Tuning an antibody against FKBP1B

The target is the human peptidyl-prolyl cis-trans isomerase FKBP1B: MGVEIETISPGDGRTFPKKGQTCVVHYTGMLQNGKKFDSSRDRNKPFKFRIGKQEVIKGFEEGAAQMSLGQRAKLTCTPDVAYGATGHPGVIPPNATLIFDVELLNLE

The starting binder is an antibody Fv: VH: QVQLVQSGAEVKKPGSSVKVSCKASGGILMLDQIHWVRQAPGQGLEWIGRIVMLLGETNYNQKFKGRATITADKSTSTAYMELSSLRSEDTAVYYCARLVYDRGLSKIYWGQGTLVTVSS VL: QIQLTQSPSSLSASVGDRVTITCSASSSIRYLYWYQQKPGKAPKAWIYYTNILESGVPSRFSGSGSGTDYTLTISSLQPEDFATYYCQQFNDYPFTFGGGTKVEIK

Backbone model:
């Protein structure tokens, strides 16, 4: 289990993402030392991705799938569910644990 | 299928500027980057710089810093590279390349290239 | 900045030959990408992370290496393998390319 989930604000507790749905989220991504590497909030535009289509790293997808509509949570993604030993060129270093503050705004 | 479509060929005079566009189909994903690479006739590949599309963060090869400007329009999923103070040695095919995390790999996809000819 | 030196700059070989192309980095890097480019065409991703083949790349291609020394090998050269092969590093900015290796049939 490579993703840990800590609730910041509860969701409805009943409406969860299903494979193929589009998740509409706000997120802030940070390295373990707290350095921000990305934020949809800084862009003032929610981020959309389809659950189950591997459009985001495994930990983000698995964590989002466990969130209910309206929930805000902290996702801690170890490297095996993030960018692994290689990282992502120019942005994510090798073997990085990533922390995401994610809010599930809508499902479409 | 083709994920990147670049603007058409251009002929420019020395001292002018050129702005090449690169439209990414399929939407912009987290930490997607557009890299710009050029290839002069009969020559190899030369990295110009890149932008992280959603952040707007750029890095440039120092050789081009001061002349190259890379920007993005997130609403159209389009990146732009503008090269100013053109010289004949800037004649090249200019490629954009998308670096995207896709199924466990940071994969790279190339645009078709844009020929920029600088001649008096 | 990290310099990549490809060797040889060109080679001529027969169909069926084993071909080895090297890419040497001026300082240690974690991995290398390889591209194939045919005349008049954009480069195509060929090998990721030193040794992972792009989808559709024939199994006669392989990549290896670590530290400063990397290779691309074609175990049995085919007519469609005529191209220029480039390496690229993503260890430090600028993300430099090697000078290319042109592969021609005798």
């Amino acid at each position: 289990m490579g993703v840990e989930i800590e609730t910041i604000s509860p969701g409805d507790g009943r409406t969860f993402p299903k494979k193929g749905q589009t998740c509409v989220v706000h997120y802030t991504g940070m390295l373990q030392n707290g350095k921000k590497f990305d934020s949809s909030r800084d862009r003032n535009k929610p981020f959309k991705f389809r659950i189950g289509k591997q459009e985001v790293i495994k930990g983000f997808e698995e964590g989002a799938a466990q969130m209910s509509l309206g929930q805000r949570a902290k996702l801690t993604c170890t490297p095996d569910v993030a960018y692994g030993a290689t990282g992502h060129p120019g942005v994510i270093p090798p073997n990085a644990t990533l922390i995401f503050d994610v809010e599930l705004l809508n499902l479409e | 299928q083709v994920q990147l479509v670049q603007s058409g060929a251009e002929v420019k005079k020395p001292g002018s500027s050129v702005k090449v566009s690169c439209k990414a189909s399929g939407g912009i994903l987290m930490l997607d980057q557009i890299h710009w690479v050029r290839q002069a006739p009969g020559q190899g590949l030369e990295w110009i710089g890149r932008i992280v599309m959603l952040l707007g963060e750029t890095n440039y090869n120092q050789k081009f810093k001061g002349r190259a400007t890379i920007t993005a329009d997130k609403s159209t999923s389009t990146a732009y590279m503008e090269l100013s103070s053109l010289r004949s040695e800037d004649t090249a095919v200019y490629y954009c390349a998308r670096l995207v995390y896709d199924r466990g790999l940071s994969k790279i996809y190339w645009g078709q290239g844009t020929l920029v000819t600088v001649s008096s | 900045q990290i310099q990549l030196t490809q060797s040889p700059s060109s080679l001529s070989a027969s169909v069926g030959d084993r071909v080895t192309i090297t890419c040497s980095a001026s300082s240690s890097i974690r991995y290398l990408y390889w591209y194939q480019q045919k005349p008049g065409k954009a480069p195509k991703a060929w090998i990721y992370y030193t040794n992972i083949l792009e989808s559709g790349v024939p199994s006669r291609f392989s990549g290896s290496g670590s530290g400063t020394d990397y290779t691309l090998t074609i175990s049995s050269l085919q007519p469609e393998d005529f191209a220029t092969y480039y390496c690229q590093q993503f260890n430090d900015y600028p993300f430099t390319f090697g000078g290319g290796t042109k592969v021609e049939i005798k």

Binder residues are labelled VH or VL and numbered sequentially along each chain, while unlabelled residues belong to the target. All structures and binding changes here come from a computer model, and none is measured.

The site is a hydrophobic pocket bordered by a loop. VH M30 lies against the aromatic rings of Y27, F47, F60 and F100, and VH L31 nestles among F37, D38, Y83, H88, V91 and I92. Both antibody chains meet the target loop running from Y83 to P94. The starting Fv serves as the current lead until a variant outranks it.

Step 1 is VH S106I, in CDR-H3, where the serine hydrogen bonds to H88 and rests on P89. Computed binding goes up, and this becomes the current lead. Isoleucine gives up the hydrogen bond but touches Y83, H88 and P89, while VH Q33 gains a hydrogen bond to H88. A larger nonpolar side chain may cover these rings better, at least in this background.

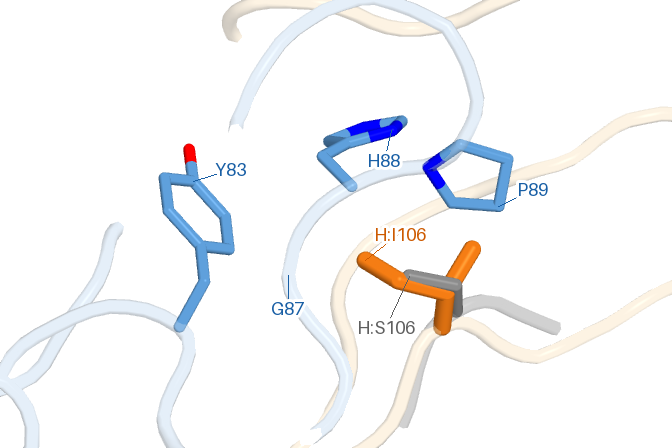
VH S106I near Y83, G87, H88 and P89, with the old side chain gray, the new one orange and target residues blue. In every panel, a dashed line is a polar contact in that particular model; the description keeps to bonds found in a majority of the models.

Step 2 combines VH L29K + VH R103G + VL Y93F. The leucine touches E55, the arginine touches Q54, and the tyrosine grazes G90. The result is slightly superior by the score, so all three mutations carry forward. Lysine stays against E55 without a salt bridge, glycine hardly reaches Q54, and phenylalanine settles onto G90. That closer fit may help, but the three effects cannot be separated.

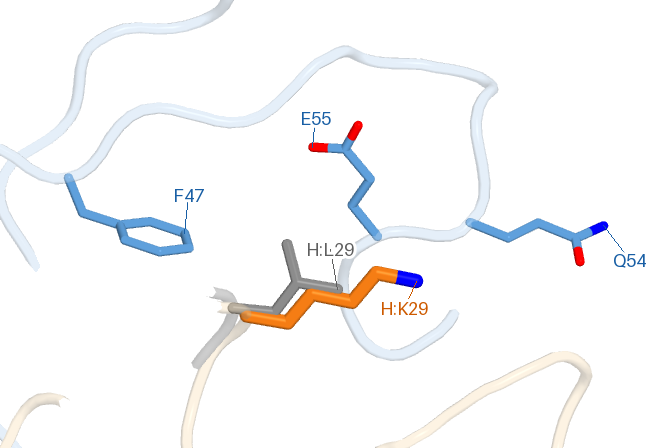
VH L29K beside target F47, Q54 and E55.

Step 3 tries VH V100T + VH G103R + VL F93Y. The valine has no stable target contact, the glycine brushes Q54, and the phenylalanine sits on G90. Computed binding is essentially unchanged, and the current lead stays. Threonine makes no lasting contact either, while arginine and tyrosine only skim their partners. Small gains and losses elsewhere may cancel.

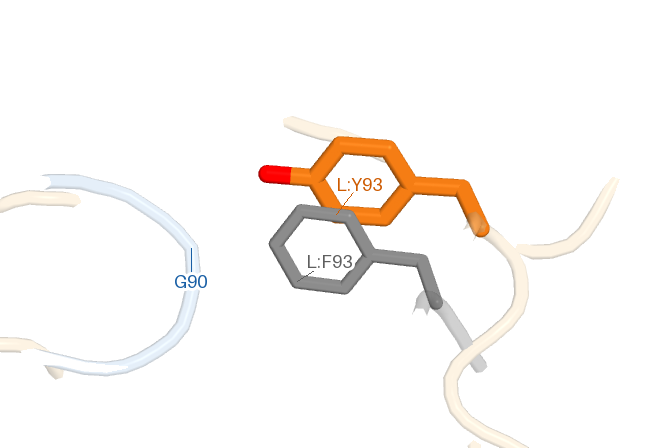
VL F93Y next to target G90.

Step 4 pairs VH L55I + VH G103R. The leucine, in CDR-H2, lies against D38, and the glycine is just within reach of Q54. The pair is predicted to be tolerated, with no gain, and is not kept. Isoleucine holds the D38 contact and arginine leans on Q54. Framework residue VH K74 reaches R43 while VH K29 leaves E55, possibly an even trade.

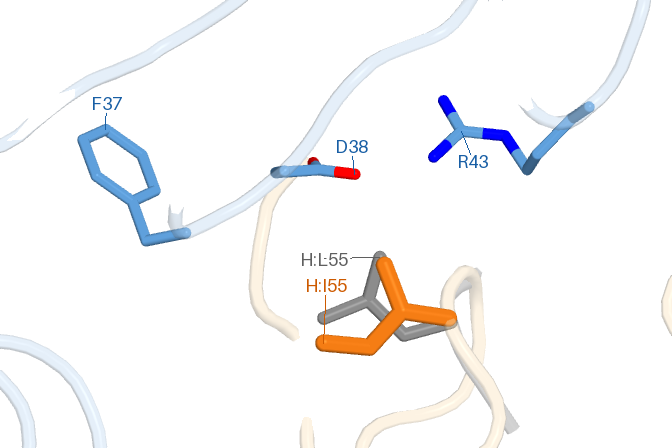
VH L55I with target F37, D38 and R43.

Step 5 makes VH L31R + VH Y101V + VL R30A. The leucine sits in the pocket, its backbone hydrogen bonded to H88. The tyrosine covers V56, I57 and Y83, and the arginine touches P94. Computed binding goes down sharply, and the variant is dropped. The model cannot place it reliably, so its contacts are unknown. Putting a charge in a greasy pocket and removing a large ring are both plausible causes.

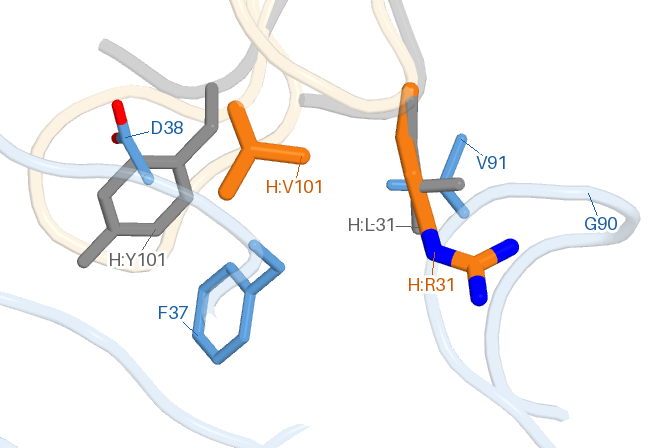
VH L31R + VH Y101V near target F37, D38, G90 and V91, with the old binder laid onto the new pose.

Step 6 introduces VH Q33N + VH V52I + VL R30I. The glutamine hydrogen bonds to H88 and the P89 backbone, the valine grazes V91, and the arginine meets P94. The score puts this about level with the current lead, which stays. The shorter asparagine loses those hydrogen bonds, VH I52 closes on V91, and VL I30 keeps P94. A salt bridge from VH K29 to E55 and a hydrogen bond from VH R50 to the G90 backbone may compensate.

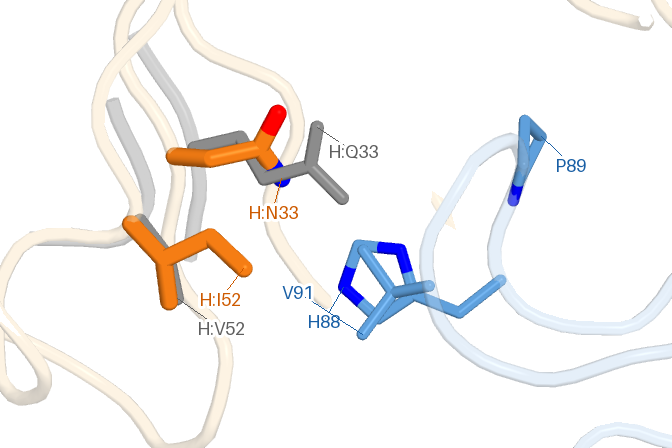
VH Q33N + VH V52I around target H88, P89 and V91.

Step 7 is VH L55I + VL F90L, at residues touching D38 and P89 respectively. Computed binding holds steady, and neither mutation is adopted. Both replacements keep their partners, with some shifts elsewhere, suggesting that P89 accepts an aliphatic neighbor in place of an aromatic one.

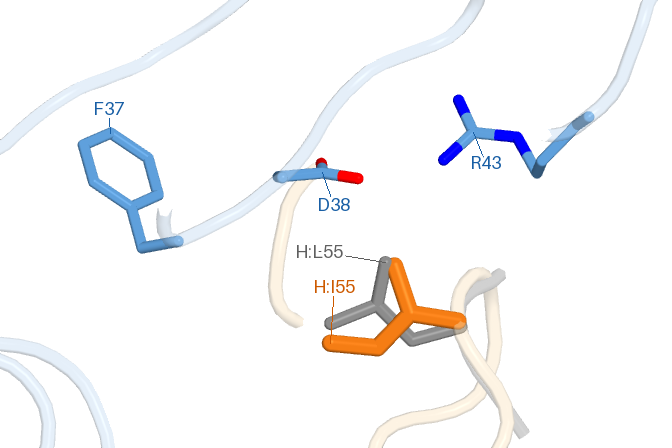
VH L55I alongside target F37, D38 and R43.

Step 8 applies VH V100T + VH G103R in CDR-H3, where the valine has no regular partner and the glycine skims Q54. The variant is neither superior nor inferior by the score, so the current lead stands. The new side chains engage the target no more than the old ones, which probably explains the tie, although VH K29 slips off E55.

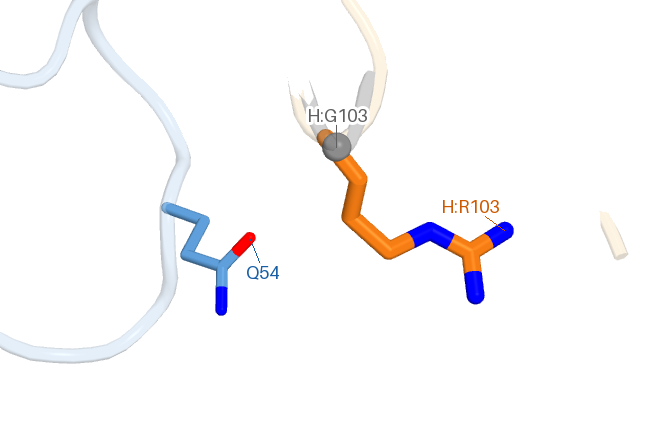
VH G103R near target Q54.

Step 9 tests VH V52I + VH I106S. The valine lightly touches V91, and the isoleucine covers Y83, H88 and P89. The change is predicted to be tolerated but offers no advantage, and is set aside. VH I52 only brushes V91. Serine hydrogen bonds to H88 and the G87 backbone, while VH Q33 loses its bond to H88. Polar contacts seem able to replace packing here, which tempers the lesson of step 1.

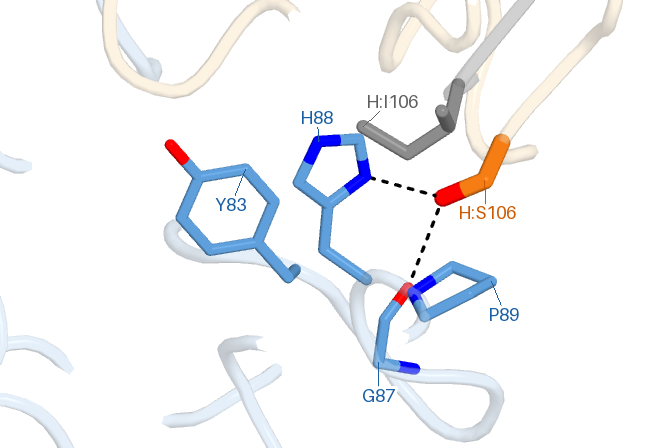
VH I106S among target Y83, G87, H88 and P89.

Step 10 brings VH L55I + VL Y31F. The leucine contacts D38, and the tyrosine rests on T86 and hydrogen bonds to its backbone. Computed binding scarcely moves, leaving the current lead in place. Isoleucine keeps D38, and VH K74 again reaches R43. Phenylalanine stays on T86 without the hydrogen bond, so the hydroxyl appears dispensable in this combination.

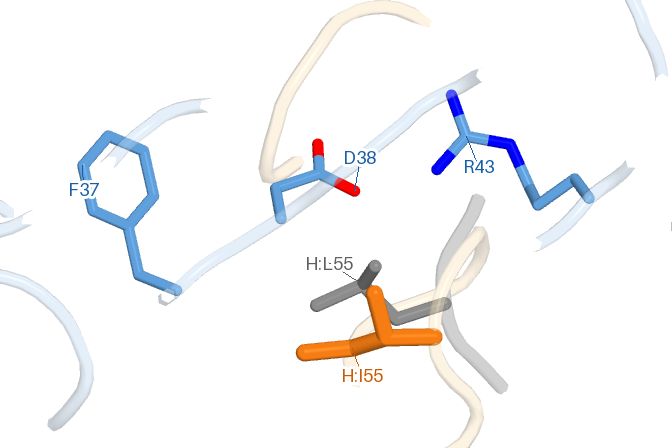
VH L55I shown with target F37, D38 and R43.

Step 11 combines VH I106S + VL I29L + VL F90L. VH I106 lies on Y83, H88 and P89, VL I29 has no persistent target contact, and VL F90 touches P89. By the score it is roughly a tie, and nothing carries forward. Serine again bonds to G87 and H88, VL L29 remains uninvolved, and VL L90 keeps P89. As in step 9, hydrogen bonds may offset lost packing.

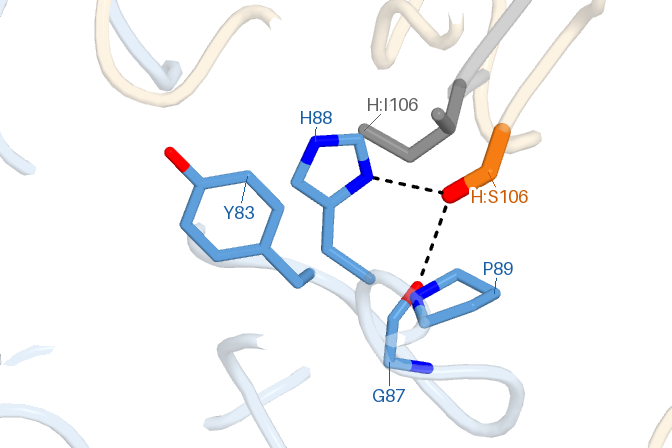
VH I106S beside target Y83, G87, H88 and P89.

Step 12 joins VH L55I + VH V100T. The leucine sits against D38, and the valine lacks a steady partner. The pair is predicted to be advantageous and enters the current lead. Isoleucine retains D38, threonine makes no stable contact, and VH K74 meets R43. The contacts do not explain the gain, since that R43 contact also appears in steps 4 and 10. Each mutation has featured in neutral combinations, so neither earns the credit alone.

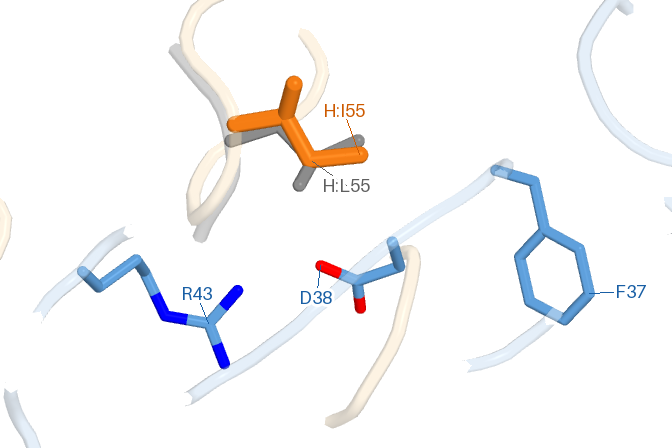
VH L55I near target F37, D38 and R43.

Step 13 is the single mutation VH Q33M, replacing the CDR-H1 glutamine that bonds to H88 and the P89 backbone. Computed binding goes down, so glutamine stays. Methionine touches H88 and V91 without hydrogen bonding, and both VH L99 and VH I106 come off P89. Asparagine loses the same bonds in step 6 at no net cost, so the penalty may also reflect the wider loss of packing on P89.

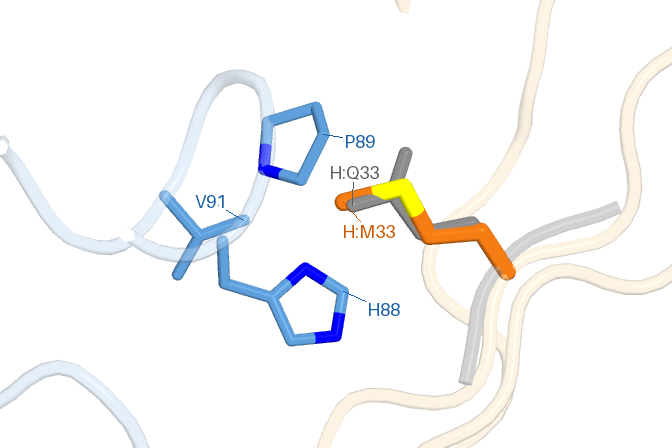
VH Q33M with target H88, P89 and V91.

Step 14 makes VH L31I + VH Y101W + VL R30F. The leucine occupies the pocket, the tyrosine spans V56, I57 and Y83, and the arginine lies on P94. The set is predicted to be severely damaging and is discarded. Isoleucine keeps most pocket contacts but loses D38. Tryptophan holds Y83 but trades V56 and I57 for Q54, and phenylalanine stays on P94. A poorer fit in and beside the pocket is a likely cause, though no mutation is isolated.

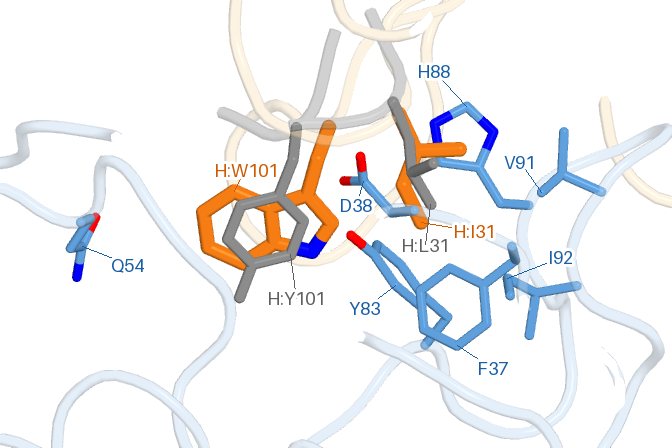
VH L31I + VH Y101W among target F37, D38, Q54, Y83, H88, V91 and I92.

Step 15 tries VH L54Y + VL R30Y, where the leucine touches R43 and the arginine touches P94. The variant is inferior by the score, and the current lead remains. Both tyrosines keep those partners, while VH K74 loses R43. The bulkier VH Y54 may crowd that edge of the site, but the contacts offer little evidence.

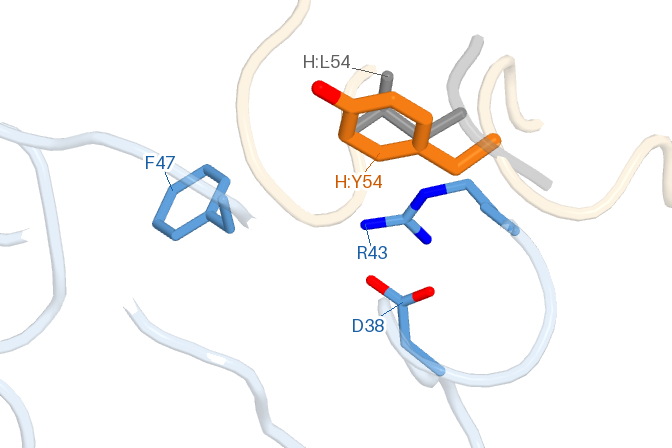
VH L54Y beside target D38, R43 and F47.

The best design overall comes from step 12 and carries VH L29K + VH L55I + VH V100T + VH R103G + VH S106I + VL Y93F. Its computed binding is far above that of the start, and its interface is predicted with confidence.

Its sequence is: VH: QVQLVQSGAEVKKPGSSVKVSCKASGGIKMLDQIHWVRQAPGQGLEWIGRIVMLIGETNYNQKFKGRATITADKSTSTAYMELSSLRSEDTAVYYCARLTYDGGLIKIYWGQGTLVTVSS VL: QIQLTQSPSSLSASVGDRVTITCSASSSIRYLYWYQQKPGKAPKAWIYYTNILESGVPSRFSGSGSGTDYTLTISSLQPEDFATYYCQQFNDFPFTFGGGTKVEIK

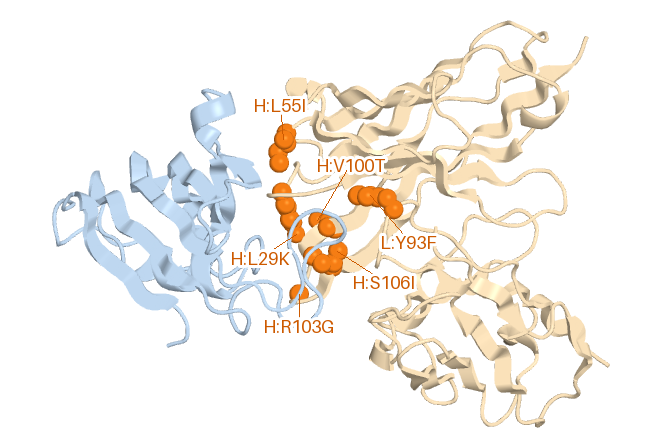
The whole final complex, with the target pale blue, the binder pale orange and side chains that differ from the start as orange spheres.

Against FKBP1B, the predictions favor a hydrophobic core built from VH M30 among the aromatic rings, VH L31 between F37 and the H88 loop, and VH Y101 across V56, I57 and Y83. The case for the methionine rests on contacts alone, since it is never varied. Along the target loop, they favor a hydrogen bonding glutamine at VH 33, nonpolar side chains around P89 and G90, and rings against T86. Isoleucine suits VH 106, although serine matches it in some combinations. Isoleucine at VH 55 and threonine at VH 100 are favored together, while VH 103 appears permissive.

The predictions argue against methionine at VH 33 and against paired tyrosines at VH 54 and VL 30. Above all, they favor leaving VH L31 and VH Y101 alone: both steps that change them, each alongside VL R30, lower computed binding sharply, even when the replacements are chemically similar.